Mutating a minibinder against a plasmid stabilization system protein

The surface covered by this binder lay mainly on the helices of its target, a plasmid stabilization system protein. Aromatic and aliphatic side chains shared it with acidic and basic ones, and a loop and a strand also contributed to the site.

The target sequence was: MKYKAIVRHEAENDLKEAFSWYEDKRKGLGYDFLLQIDAGIRFIERNPKIHPEEYKRTRKHLIKRFPYKIIYLVEQEKIIVLAVIHSRRSSKIIKKRIEIS

The starting minibinder, 94 residues long, was: SEEEKKRLEKAMKFFIELVKEAKEKGMSKEEFKKLVESKRPELLKIVGADSKDADKAFAELLTRALALFIAANLLSPKSYEEFAKKKVEKVLKQ

Folding the sequences together gives this model.
Amino acid sequence: MKYKAIVRHEAENDLKEAFSWYEDKRKGLGYDFLLQIDAGIRFIERNPKIHPEEYKRTRKHLIKRFPYKIIYLVEQEKIIVLAVIHSRRSSKIIKKRIEIS
Amino acid sequence: SEEEKKRLEKAMKFFIELVKEAKEKGMSKEEFKKLVESKRPELLKIVGADSKDADKAFAELLTRALALFIAANLLSPKSYEEFAKKKVEKVLKQ
């Protein structure tokens, strides 16, 4: 276990928004969503470079059961989770999240 | 009903305290699951589940507890605190 995921603030907001949306659709569905996100993050930690680099060296991982993707960077034994967004959204919406503020 | 909302509020507050304990002790997800399972009688009493529904009710409670634990590990402390508070408030409004 050499890589540890770090969730950026913007991705934290993504998770909370998606959770609320799924809970409004069906009680309990947001909790199932979080379980799948956790499984996706654990998979990425075990396989950080399995996905090709794309926009601005980001990589994307599609999670199971839900139409969402995790957008992340690989740095020095860290996984930087930049976004958790609908799979059909362009990864370019995270442009500002990549920039150092 | 108002009584069901109060029971769910108590269960959510109970989960928040368990998650706090688990975080302070550095528990793994598996250790936290066992902790929640050890609280089965208390949780079933809080939500008022009868013997016919106990297994299903507990499975749903366990899923919620595990997801809160995951959120506590994925989110910053401030972001988790806001998340947990909002979830309790939402139960009261349902």

All structures and binding effects described here were computed, and none was measured in an experiment.

In the starting model, the binder's third helix laid R64, A67, I70 and L74 along target residues Y31, L34, L35, D38 and I41. Its fourth helix brought F83 and K87 against target F19, and the loop between these helices met target E12. Binder K29 and K90 formed salt bridges with target D38 and D24, respectively. Each mutant was compared with the parent sequence, meaning the best design up to that point, and only a mutation that improved on it was carried forward.

The A67→F mutant, altered in the third helix, greatly underperformed the parent sequence in silico. Alanine had rested against target Y31 and L34, and phenylalanine reached F19 as well. Elsewhere, however, binder K29, R64 and L74 lost their respective contacts with target D38, Y31 and I41. The ring probably needed more room than the site offered and pushed the helices apart.

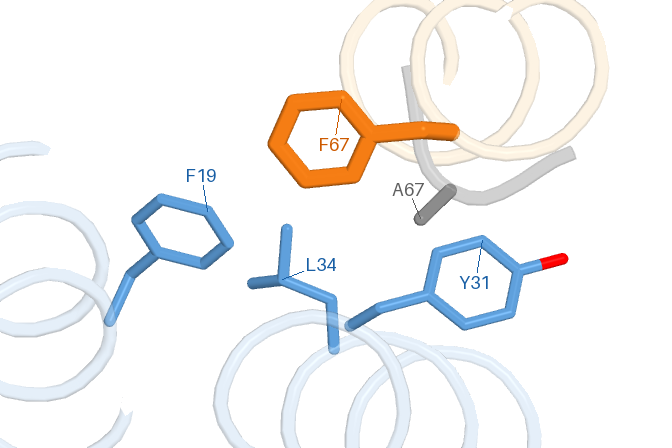
Binder mutation A67→F, with the old side chain in gray, the new one in orange and target F19, Y31 and L34 in blue. Here and below, any dashes link polar atoms that lie close in one sampled model; the text goes by what most predictions agree on, which may be fewer bonds.

In the fourth helix, K90→T left predicted affinity about the same. The salt bridge to target D24 disappeared and threonine found no lasting partner, while binder T63 settled against target Y31. Exposed ion pairs often contribute little, because water solvates the separated charges well.

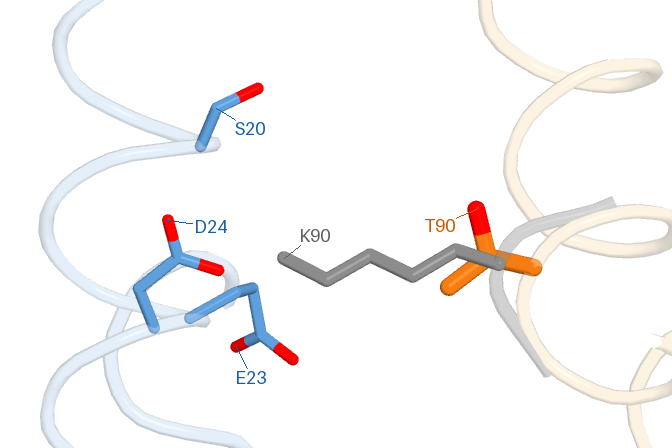
K90→T with target S20, E23 and D24.

The third-helix mutation L74→H was expected to reduce affinity sharply. Histidine kept leucine's contact with target I41 and added a hydrogen bond to D38, but binder A67 parted from target L34. The new bond may not have repaid the cost of placing a polar ring against a hydrophobic surface.

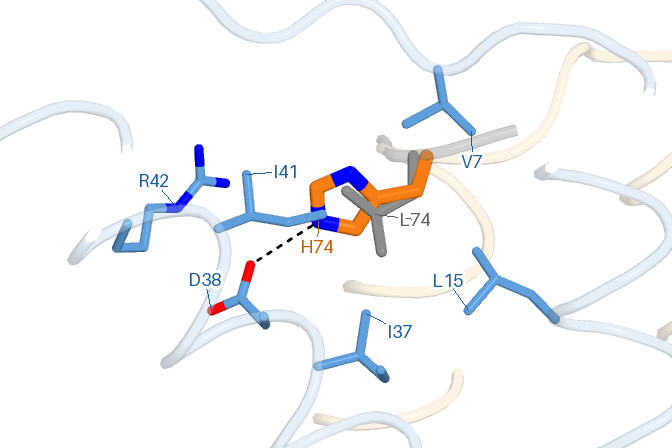
L74→H with nearby target residues, including I37, D38, I41 and R42.

With K90→Y, the binder performed much like the parent sequence in silico. Tyrosine gave up the ion pair with target D24 without establishing a contact of its own, and binder T63 again met target Y31. A large aromatic side chain thus fared like a small polar one.

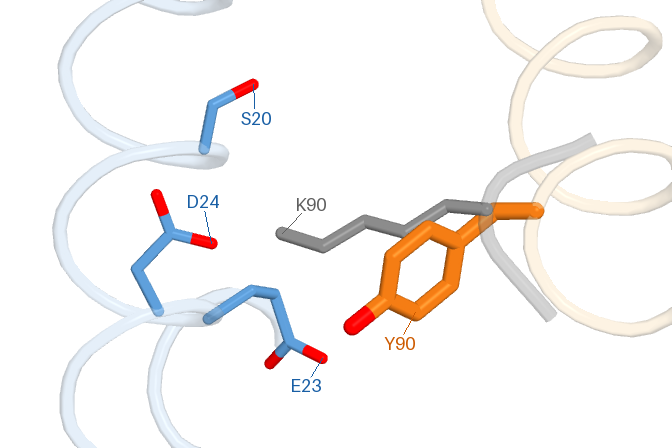
K90→Y beside target S20, E23 and D24.

S76→N, in the loop between the third and fourth helices, made no appreciable difference to predicted affinity. Asparagine preserved the backbone hydrogen bond to target E12 and also bonded to it through the side chain. That addition probably just replaced bonds both groups could make with water.

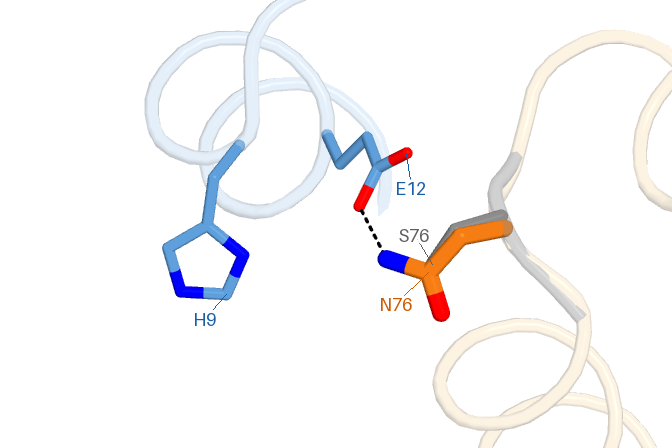
S76→N with target H9 and E12.

The K90→R mutant was about level with the parent sequence in silico. Arginine retained the salt bridge to target D24 and also leaned on E23, but keeping the charge and enlarging the contact brought no evident benefit.

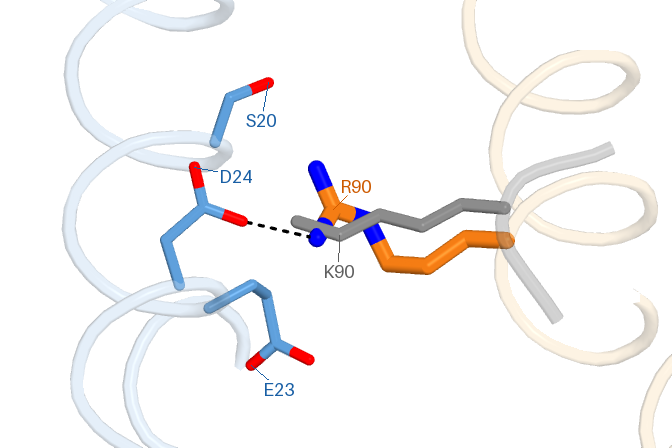
K90→R near target S20, E23 and D24.

At the binder's C terminus, Q94→K was expected to leave affinity essentially unchanged. Glutamine had no persistent partner, whereas lysine formed a salt bridge with target D24 and a hydrogen bond to the backbone of E23. Chain ends tend to be mobile, and the cost of holding this one still may have offset the gain.

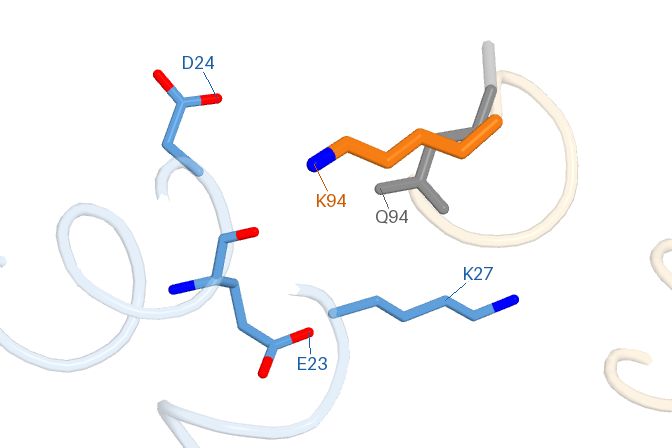
Q94→K with target E23, D24 and K27.

K90→S was also neutral in silico. Serine lost the salt bridge to target D24 and put nothing in its place. Together with the threonine, tyrosine and arginine mutants, this suggested that the bridge was dispensable in the starting design.

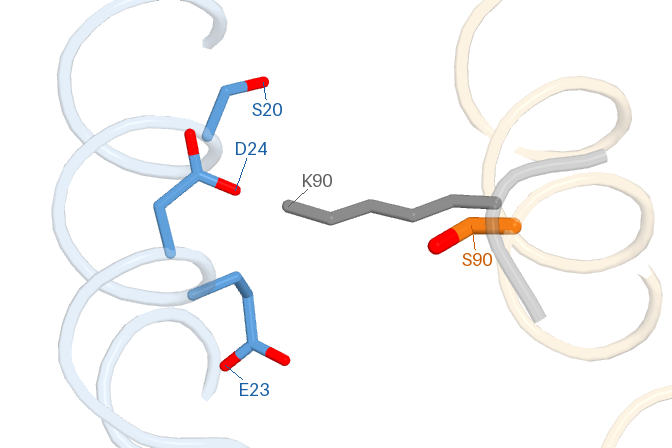
K90→S alongside target S20, E23 and D24.

The loop mutant S76→W underperformed by a wide margin in silico. Serine had held target E12 through its backbone, but with tryptophan the binder could not be placed reliably on the target, so no new contacts could be read. Since asparagine had been tolerated, the bulky indole was plausibly more than this loop could accommodate.

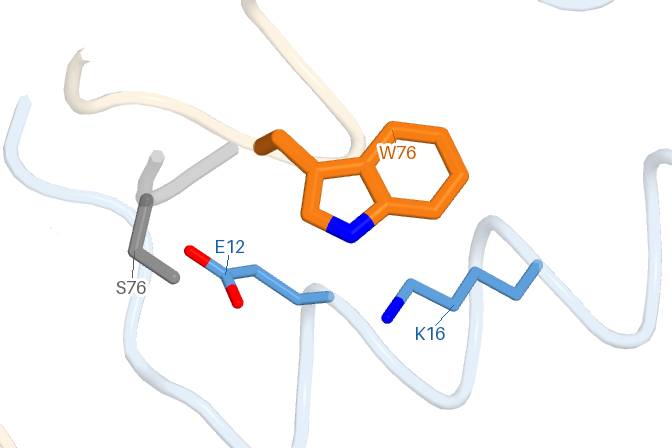
S76→W with target E12 and K16.

Predicted affinity hardly moved with T63→M in the third helix. Threonine had only grazed target Y31, D32 and L35, whereas methionine lay against G28 and Y31. Further along the helix, binder L74 lost contact with target I41, so the gain and the loss may have cancelled.

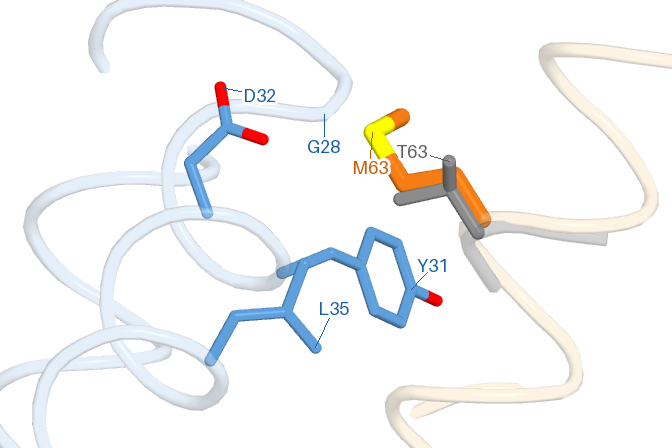
T63→M among target G28, Y31, D32 and L35.

The K87→F mutant, altered in the fourth helix, outperformed the starting design in silico and became the parent sequence. Lysine had touched target F19 and Y31, and phenylalanine kept only Y31. Its neighbors gained, however, as binder F83 reached target L34 and binder K90 rested on target S20 and formed a hydrogen bond with it. Replacing a charge with a nonpolar ring beside the target's aromatic residues probably helped the whole helix to seat.

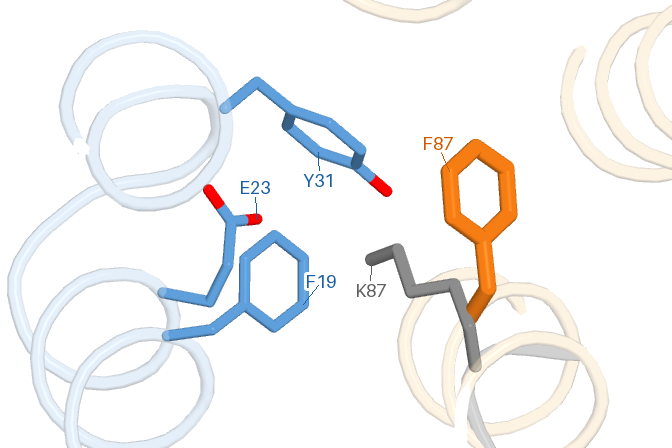
K87→F with target F19, E23 and Y31.

On this new background, the fourth-helix mutation S79→K was expected to reduce affinity. Serine's hydrogen bond to target K16 gave way to packing against E12 and K16, and binder K90 lost its hydrogen bond to target S20. Lysine formed no salt bridge with the glutamate, and its length, or its positive charge so near target K16, may have been unfavorable.

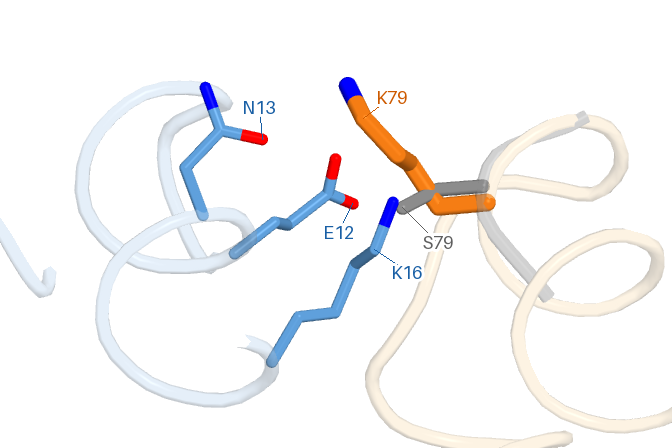
S79→K beside target E12, N13 and K16.

One helical turn along, F83→N severely underperformed the parent sequence in silico. Phenylalanine had spanned target K16, F19 and L34, and with asparagine the model gave no dependable arrangement of the complex. The ring was probably a hydrophobic anchor that a small polar amide could not replace.

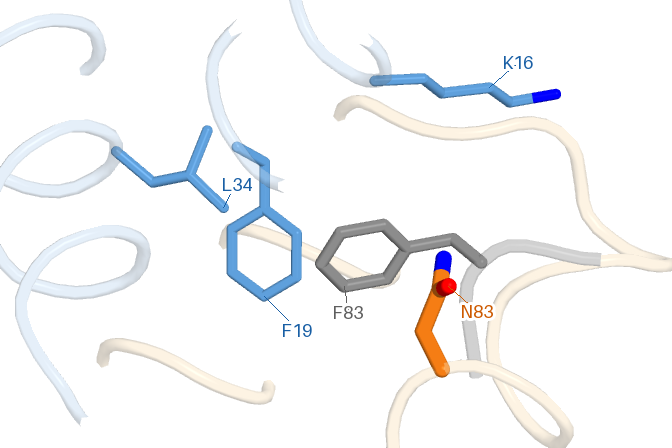
F83→N with target K16, F19 and L34.

M12→E, in the binder's first helix, lowered predicted affinity. Methionine had merely brushed target Y31, and glutamate made no stable contact. Binder F87 gained target F19, but binder R64, A67 and L74 lost their packing against target K27, L34 and I41. These losses all fell on the third helix, suggesting that methionine had helped to support it from within the binder.

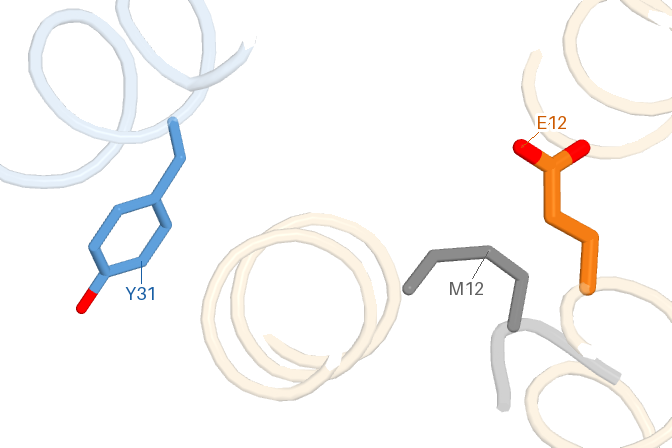
M12→E and target Y31.

The mutation S79→G was expected to enhance affinity, and it joined K87→F in the parent sequence. Glycine surrendered the hydrogen bond to target K16 and only skimmed E12 and K16. Elsewhere, binder L66 gained target Y31 and binder A67 gained target F19. Binder K29 traded its salt bridge with target D38 for packing against L35, and binder R64 ceased to pack against target K27 and Y31. Glycine usually costs a helix some stability, but its success where lysine had failed suggested that less bulk here let the surfaces fit together better.

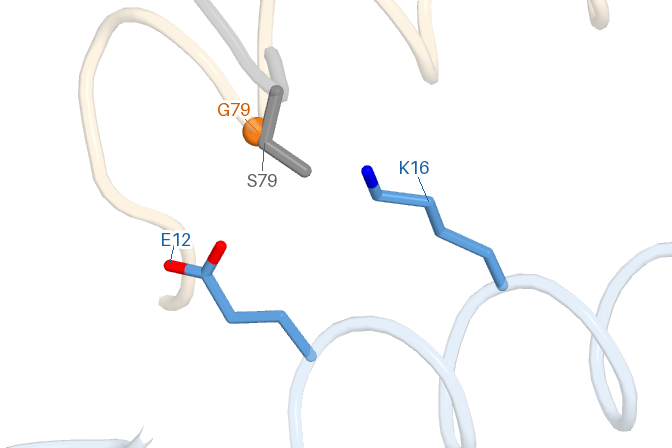
S79→G near target E12 and K16.

With L74→M, predicted affinity fell steeply. Leucine, which now lay against target D38, was replaced by a side chain that reached I37 and I41 too, and the binder shifted on the target. Binder K29 returned from target L35 to D38, and binder R64 and F87 met target Y31, but the recently gained contacts of binder L66 and A67 were lost. As both histidine and methionine had fared badly, the site seemed to favor leucine's branched shape as well as its nonpolar character.

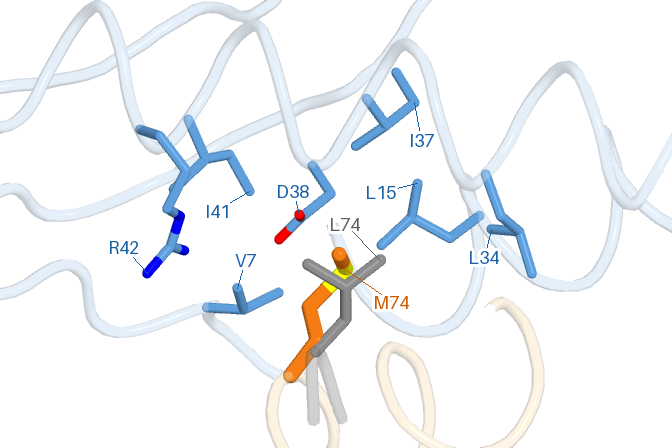
L74→M with surrounding target residues, including L34, I37, D38 and I41.

The third-helix mutant L66→I underperformed in silico. Leucine had rested on target Y31, while isoleucine scarcely reached L35. Binder I70 also lost target Y31, and binder A67 lost target F19. In exchange, binder R64 and F87 met target Y31, and binder K29 switched from target L35 to D38. Isoleucine branches next to the backbone, which may have both restricted its reach and suited the helix less well.

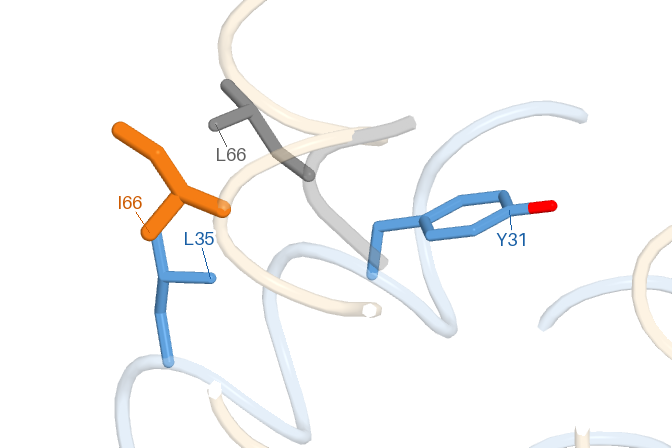
L66→I with target Y31 and L35.

At the same position, L66→K outperformed the parent sequence in silico and was carried forward. Lysine maintained the contact with target Y31, and binder K29 left target L35 to recover its salt bridge with D38. That bridge had also returned with isoleucine, so it could hardly explain the gain alone. More likely, lysine's flexible hydrocarbon stem allowed the bridge to form while preserving the packing around the tyrosine.

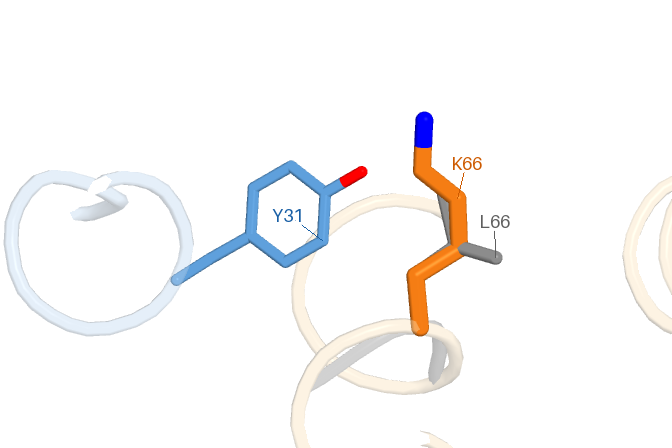
L66→K beside target Y31.

A67→L was expected to reduce affinity. Leucine touched target F19 and Y31, just as alanine had, but binder F87 and K90 lost their packing against target E23 and S20, respectively. As with phenylalanine at this position, extra bulk appeared to loosen other parts of the interface.

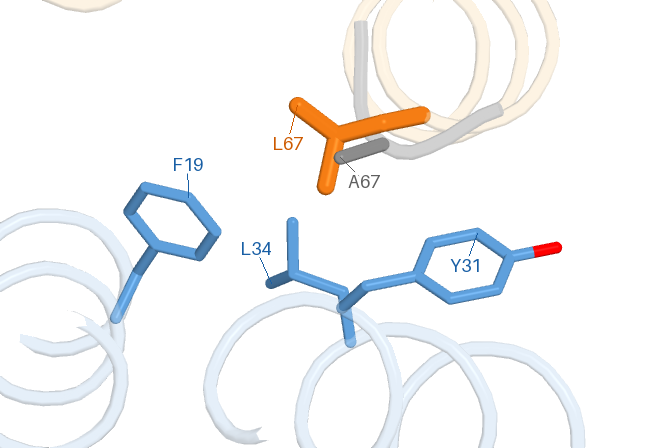
A67→L with target F19, Y31 and L34.

The best design overall combined L66→K, S79→G and K87→F. It greatly outperformed the starting design in silico, and its interface was predicted with confidence.

Its sequence was: SEEEKKRLEKAMKFFIELVKEAKEKGMSKEEFKKLVESKRPELLKIVGADSKDADKAFAELLTRAKALFIAANLLSPKGYEEFAKKFVEKVLKQ

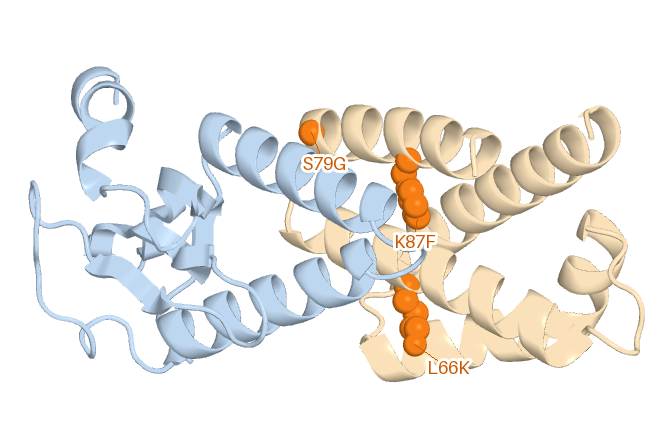
The whole final complex, with the target in pale blue, the binder in pale orange and the side chains that differ from the start as orange spheres.

Against this target, the predictions favored a closely fitted, largely nonpolar face over target F19, Y31, L34 and L35. On the binder's fourth helix, this meant phenylalanine at position 83, spanning target K16, F19 and L34, and another at 87, which finished against target F19 and E23. On the third helix, it meant a small alanine at 67, leucine at 74, and a long, flexible side chain such as lysine at 66 to lie against target Y31. Binder I70 covered target Y31, L34 and L35, although no mutant tested its importance. Near target E12 and K16, compact residues were preferred, with glycine at binder position 79 and serine or asparagine at 76.

The predictions disfavored bulky side chains at binder positions 67, 76 and 79, a small polar residue at 83, isoleucine at 66, histidine or methionine at 74, and an acidic residue at 12. They were largely indifferent to adding or removing salt bridges with target D24. A new contact was therefore a poor guide by itself, since several mutants touched more of the target at the mutated position yet lost predicted affinity as the fit changed elsewhere.